# Substitutions in a nanobody against a BrnT family toxin

The target is a BrnT family toxin from Calothrix elsteri, or possibly one domain of it. The site considered here combines hydrophobic side chains on strands with charged, polar and hydrophobic ones on nearby helices and loops.

Target sequence: MKFDWDTNKAASNLSKHGVSFEEAQTVFDDSLYVDFYDPEHSVNEERYLIVGESKRGRLLIVSYTERGDSIRLISARELTRLEREIYEER

The binder is a 120-residue nanobody, with binding loops CDR1, CDR2 and CDR3.

Starting sequence: QVQLQESGGGLVQAGGSLRLSCAASGRTENLQEAAWFRQTPGKEREFVAAIYWDDSSTLYADSVKGRLTISRGNAKNTVSLQMNVLKPDDTAVYYCAAEFLIDGEYVVYWGQGTQVTVSS

The predicted pose of the binder on its target:
């Protein structure tokens, strides 16, 4: 699985949320991840959300789109306490 | 310190609609996020939809997308779930949950649940 991203968005995301896109991509290796289609942000392209545990042991929600055979990361942050119920209930 | 009360459940035929409501009372000044979950007997509770109080953005489980809509209700500190094109598989107890910032701590509260029954 190949990943790419806008470097300016990655820097902004790290500043805002404390999550690097290098960490965020590791969520895709979580065998227990939960995946969602994001219709609110799928106006010009199909956008998705993945919820799972990063290799650093944090529960993250990651926004992404599919680009050919690669995944483009858009944003990532830690789950809220209520959002953890989504992951734990699945 | 916070109580959540669901209402609006009941019996409806397949293809029908219901609107659930959840009202928060008590120390409700710092509501952060609200969600609906549902549970059938003998199964784990599953996520349905969430709404974030700061920007009203939403998140939906794949099983309900396009049929169920979460929104802020008309009354302060209320959340609604509009349920359209209901299927027998939507039969469950629906629970409201919400996260508040109280005394510097994020705390999740749960309602008692409201039964939705969809007959074929």
């Amino acid at each position: 699985m190949k990943f790419d991203w806008d470097t300016n968005k990655a820097a902004s995301n790290l500043s805002k949320h404390g999550v690097s896109f290098e960490e965020a991509q590791t969520v895709f290796d979580d065998s227990l991840y939960v995946d969602f289609y994001d219709p609110e942000h799928s106006v010009n392209e199909e956008r998705y959300l993945i919820v799972g545990e990063s290799k650093r042991g944090r529960l993250l929600i990651v926004s992404y789109t599919e680009r050919g055979d690669s995944i483009r990361l858009i944003s990532a942050r830690e789950l809220t306490r209520l959002e953890r119920e989504i992951y734990e209930e699945r | 310190q916070v109580q959540l009360q669901e209402s609006g459940g009941g019996l409806v035929q397949a293809g029908g609609s219901l609107r659930l409501s959840c009202a928060a009372s008590g120390r409700t000044e710092n509501l952060q996020e609200a969600a609906w979950f549902r549970q059938t007997p003998g199964k784990e509770r599953e996520f349905v939809a969430a709404i974030y109080w700061d920007d009203s953005s939403t998140l939906y489980a794949d099983s309900v997308k396009g049929r169920l809509t979460i929104s802020r209700g008309n009354a302060k500190n209320t959340v609604s779930l509009q349920m359209n094109v209901l299927k027998p598989d939507d039969t469950a107890v629906y629970y409201c949950a919400a996260e508040f910032l109280i005394d510097g701590e994020y705390v999740v509260y749960w309602g008692q649940g409201t039964q939705v029954t969809v007959s074929s």

Residues are numbered sequentially along each chain, without an antibody numbering scheme. All structures and all effects of substitutions are computed, not measured. Each variant is compared with the baseline, the best design so far. The first baseline is the starting design, which has no reliable placement on the target.

## A to F at position 35, L to F at position 59

This variant's affinity is estimated to be lower than the baseline's. CDR1 and CDR2 each gain an aromatic ring, but neither design docks convincingly enough for contacts to explain the loss.

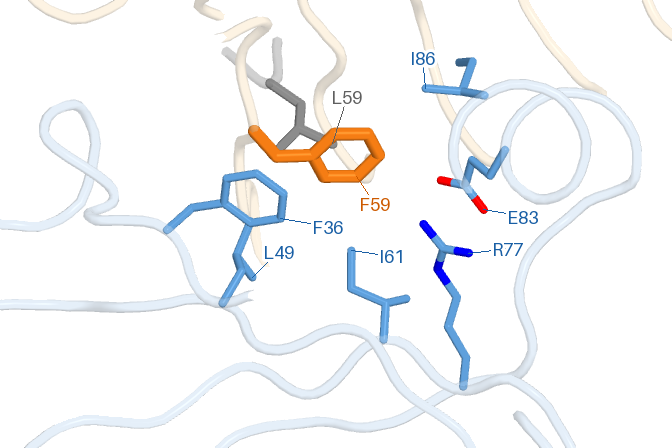
L to F at position 59, with the old side chain gray, the new one orange and target residues, including F36, I61 and I86, blue. In every panel, a dashed line is a polar contact in that particular model; only those that persist from model to model count as bonds in the text.

## Y to N at position 52

Predicted binding deteriorates when a small amide replaces this CDR2 ring. The binder's placement remains uncertain, so no particular contact can be blamed.

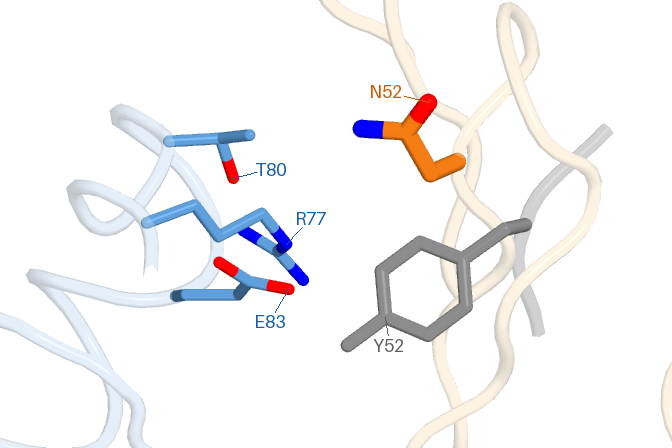
Y to N at position 52, with target R77, T80 and E83.

## A to F at position 35

On its own, F at position 35 reduces predicted binding. The ring may be too bulky for a spot that held a methyl group, though there is no dependable pose to confirm this.

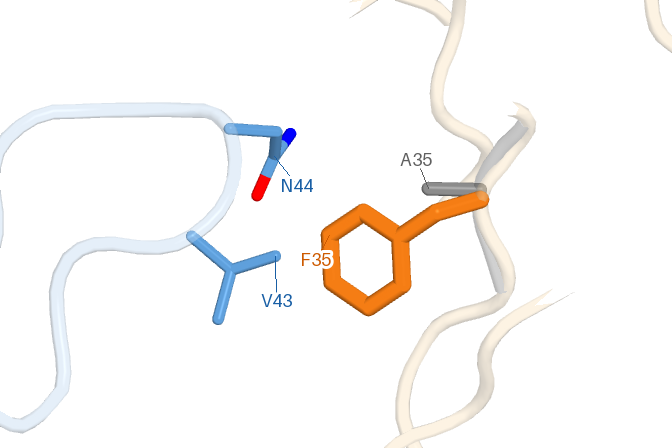
A to F at position 35, with the old binder overlaid on the new pose near target V43 and N44.

## Y to K at position 52, E to Q at position 99

This variant is predicted to engage the target less strongly than the baseline. Both substitutions make the binder more positive, and it still finds no clear orientation.

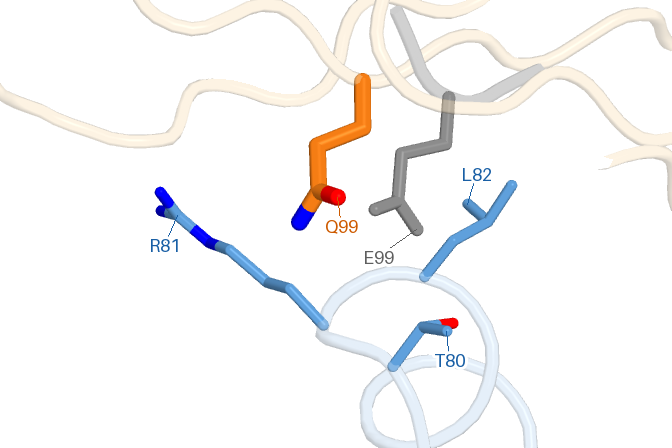
E to Q at position 99, with target T80, R81 and L82.

## E to A at position 33, A to P at position 34

These substitutions hurt modelled binding. CDR1 loses a carboxylate and gains a backbone-restricting proline, but the uncertain complex cannot show which matters.

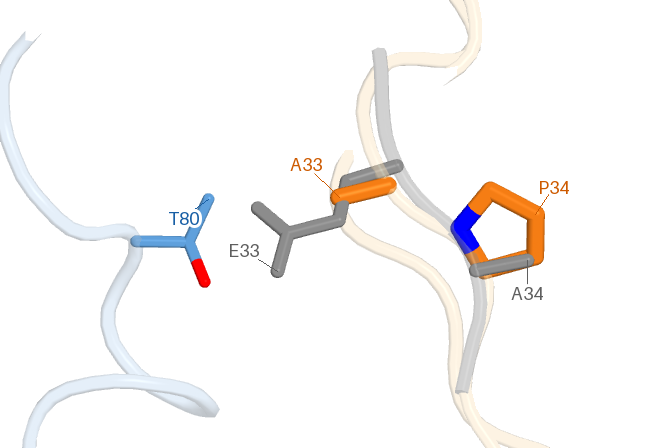
E to A at position 33 and A to P at position 34, with the old binder overlaid on the new pose near target T80.

## A to V at position 34, F to V at position 100, L to Y at position 101

The computed effect is unfavorable for binding. CDR1 gains a branched side chain and an aromatic ring shifts one place along CDR3, with no trustworthy contacts to interpret.

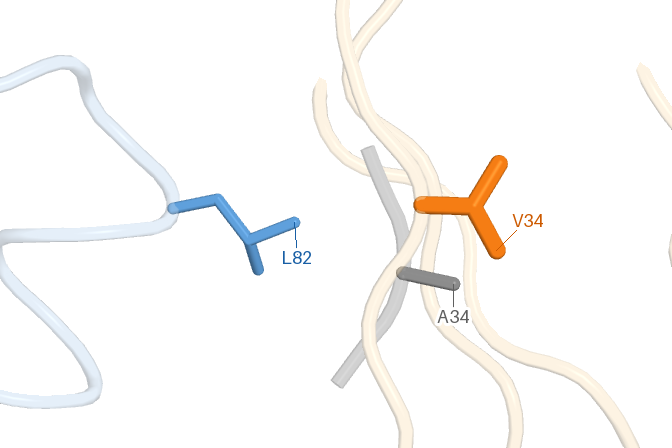
A to V at position 34, with target L82.

## T to P at position 58, Y to F at position 106

Estimated affinity falls below the baseline's. Each substitution removes a hydroxyl, and proline also constrains CDR2, but the docking remains unresolved.

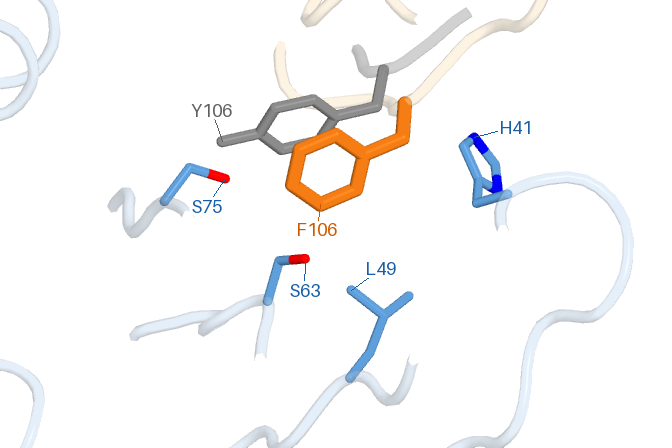
Y to F at position 106, with the old binder overlaid on the new pose near target H41, L49, S63 and S75.

## E to D at position 33, A to V at position 34

Predicted binding worsens with a shorter acid and a bulkier neighbor in CDR1. Again no reliable interface emerges, and the starting design remains the baseline.

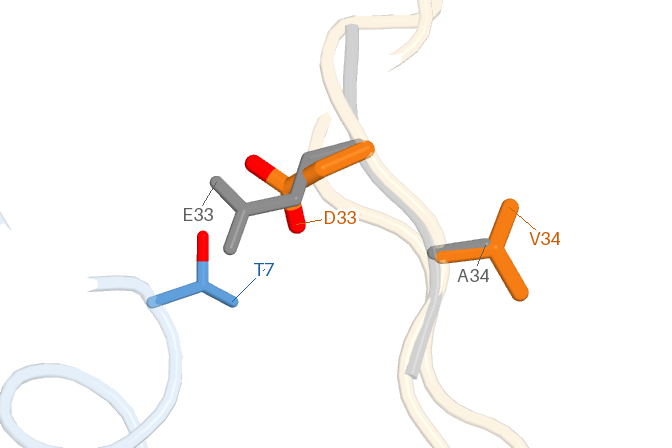
E to D at position 33 and A to V at position 34, with the old binder overlaid on the new pose near target T7.

## D to E at position 54

In this binder, E at position 54 boosts predicted binding. A credible pose now appears, in which this CDR2 residue forms a salt bridge with target K16. Glutamate keeps aspartate's charge and adds a methylene, so the extra reach probably lets it meet the lysine. This variant becomes the baseline.

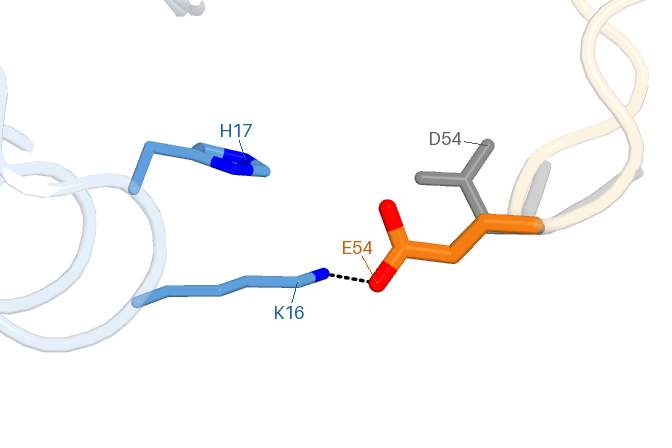
D to E at position 54, with the old binder overlaid on the new pose near target K16 and H17.

## E to D at position 33, Y to N at position 52

This variant is expected to engage the target about as strongly as the baseline. Binder D33 keeps the glutamate's hydrogen bond to target T80 and contact with L82, and still lies near the like-charged E83. Binder Y52 rests against target R77 and T80, whereas N52 only grazes them.

Elsewhere, binder E99 loses its packing against target T80 and L82, and binder Y106 its backbone hydrogen bond to R81. New contacts may compensate: binder D55 forms a salt bridge with target R77, and binder A35 meets L82. Neither substitution is kept.

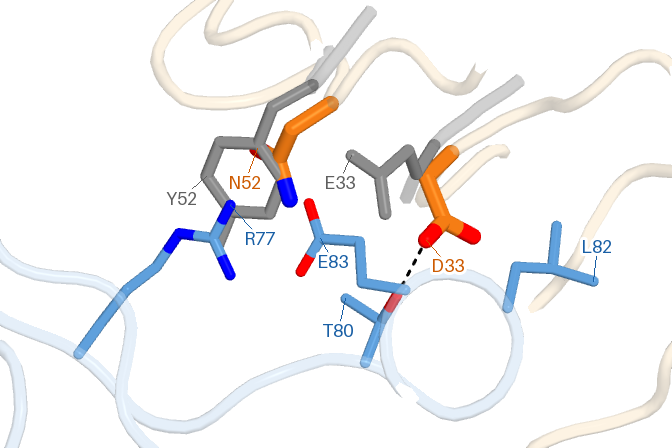
E to D at position 33 and Y to N at position 52, with target R77, T80, L82 and E83.

## S to T at position 57, V to Y at position 107

Together, these substitutions help modelled binding. Binder S57 only brushes target H41, while T57 sits against target L49, whose hydrophobic side chain plausibly suits the added methyl group. Position 107 in CDR3 makes no consistent target contact before or after, though an indirect contribution is possible. Both substitutions enter the baseline.

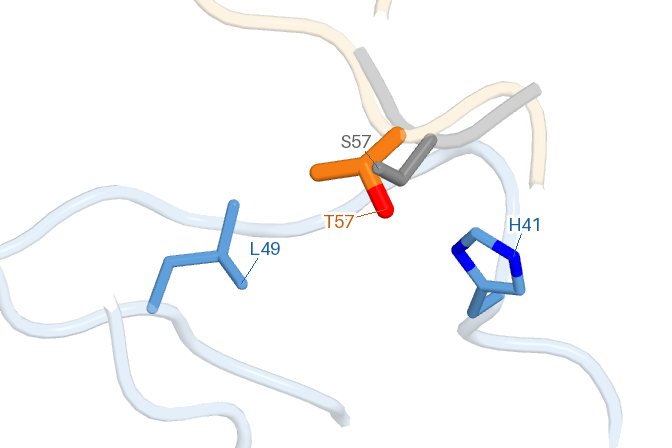
S to T at position 57, with target H41 and L49.

## Y to T at position 52

The predicted effect is strongly unfavorable. Without the ring that lies against target R77 and T80, the binder no longer has a well-defined pose. Threonine is probably too short to cover that surface. Asparagine is also small, but the variant that tolerates it carries D33 and gains other contacts.

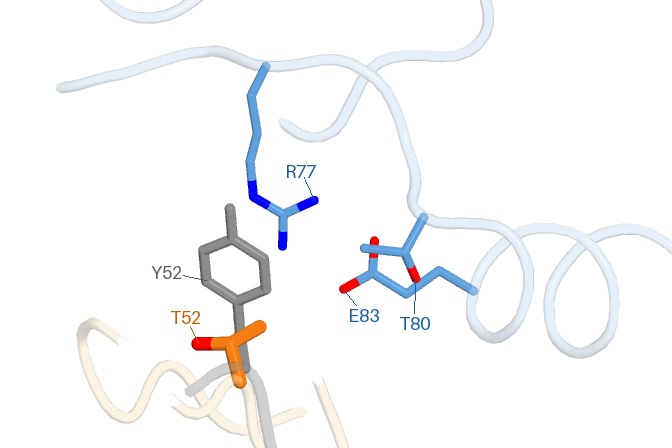
Y to T at position 52, with target R77, T80 and E83.

## T to K at position 58, V to L at position 108

This variant's estimated affinity is lower than the baseline's. Binder K58 forms a salt bridge with target E40, which T58 hardly reaches, and position 108 touches target L82 either way. Binder A35 and F37 also gain contact with L82, while binder E99 loses contact with target T80. These mostly attractive changes do not explain the decline, and the pair is dropped.

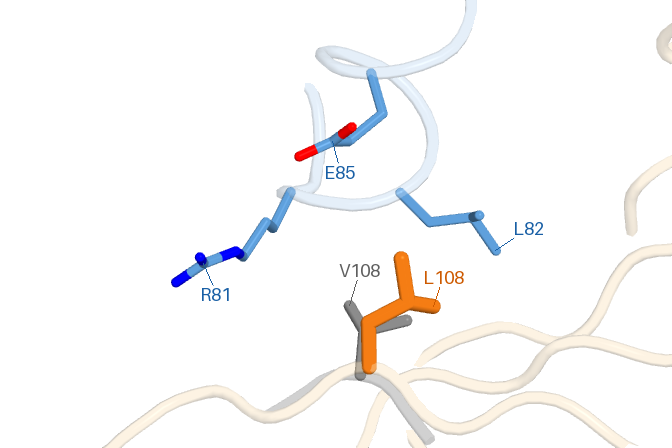
V to L at position 108, with target R81, L82 and E85.

## L to W at position 59, Y to E at position 106

Predicted binding deteriorates sharply. Binder L59 touches target F36, while W59 also spreads over V51, I61, L79, E83 and I86. Binder E106 trades the tyrosine's backbone hydrogen bond to target R81 for salt bridges with R81 and R84, and binder E33 loses contact with target L82.

The large indole might displace the binder, or position 106 might need its ring, but the contacts do not settle the cause. The baseline stands.

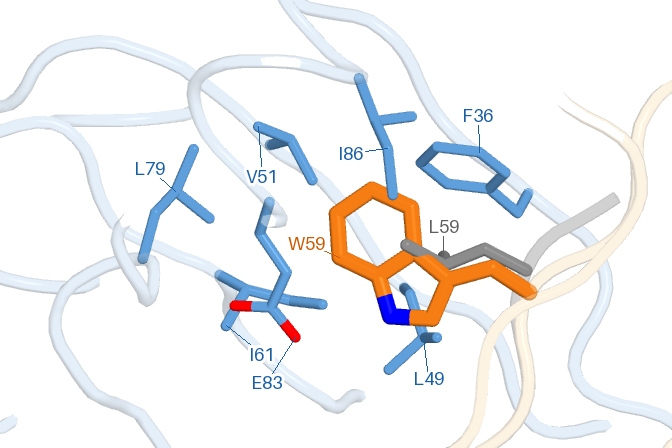
L to W at position 59, with target residues including F36, V51, I61 and I86.

## Y to K at position 52, Y to E at position 106

This pair greatly reduces predicted binding. In the baseline, binder Y52 lies against target R77 and T80, and binder Y106 against R81. With both rings replaced by charges, the placement becomes unreliable. Lysine may be repelled by target R77, although its effect is not isolated. Neither substitution is retained.

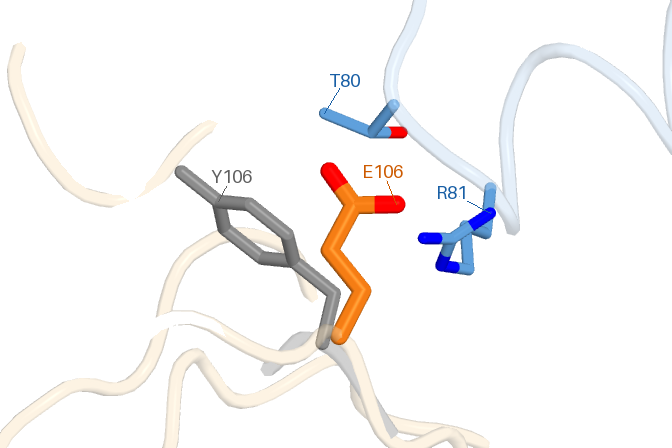
Y to E at position 106, with the variant overlaid on the earlier design's pose near target T80 and R81.

## E to D at position 33, L to Y at position 101, I to R at position 102

This variant is predicted to engage the target more strongly than the baseline. Binder D33 keeps the hydrogen bond to target T80 and the contacts with T80 and L82. It no longer presses against target E83, which may ease repulsion, though the charges remain close. Binder positions 101 and 102 have no persistent target contact in either design.

Binder L59 gains contact with target E83. Binder A35 and F37 meet target L82 and binder E99 leaves T80, but those shifts also occur in the unfavorable K58 and L108 variant. No single substitution can take the credit, and all three are kept.

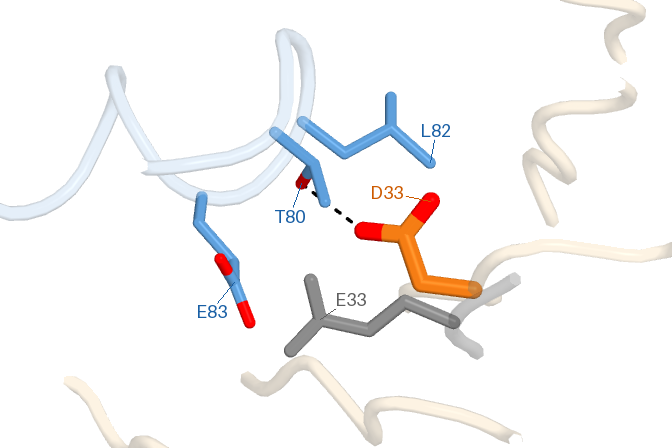
E to D at position 33, with target T80, L82 and E83.

## The resulting design

This last variant is the best overall, carrying D33, E54, T57, Y101, R102 and Y107. Its predicted binding is far better than the starting design's, and its interface is modelled with moderate confidence.

Final sequence: QVQLQESGGGLVQAGGSLRLSCAASGRTENLQDAAWFRQTPGKEREFVAAIYWEDSTTLYADSVKGRLTISRGNAKNTVSLQMNVLKPDDTAVYYCAAEFYRDGEYYVYWGQGTQVTVSS

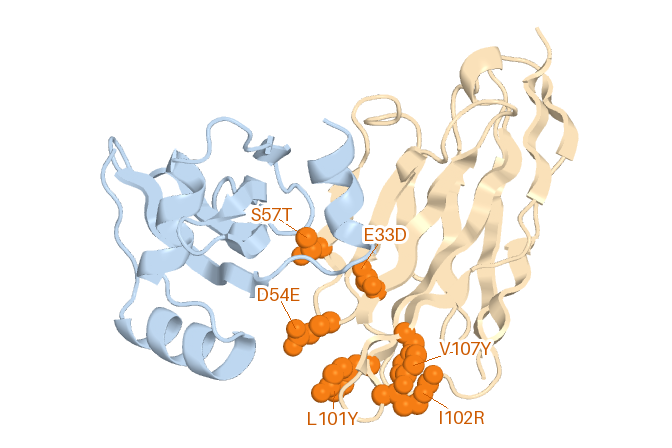
The whole final complex, with the target pale blue, the binder pale orange and side chains that differ from the start as orange spheres.

## What this target wants from a binder

The predictions favor a hydrophobic surround for target L82, supplied by binder A35, F37, A97 and V108. Beside it, binder D33 hydrogen bonds to target T80, and binder E99 to the backbone of R81 and L82. Binder Y106 lies against target R81, and the binder's framework F47 covers target E85 and I86.

In CDR2, they favor an acid at position 54 long enough to reach target K16, and tyrosine at position 52 against target R77 and T80. Single substitutions support both choices. With less direct evidence, modestly sized side chains suit the hydrophobic patch: binder T57 on target L49, and binder L59 on F36, I61 and I86.

The predictions generally disfavor shrinking binder Y52 and, in the starting design, placing F at position 35. Combinations containing K52, K58, W59 or E106 also fare poorly, some despite added salt bridges or broader packing, so extra contacts alone do not ensure better predicted binding.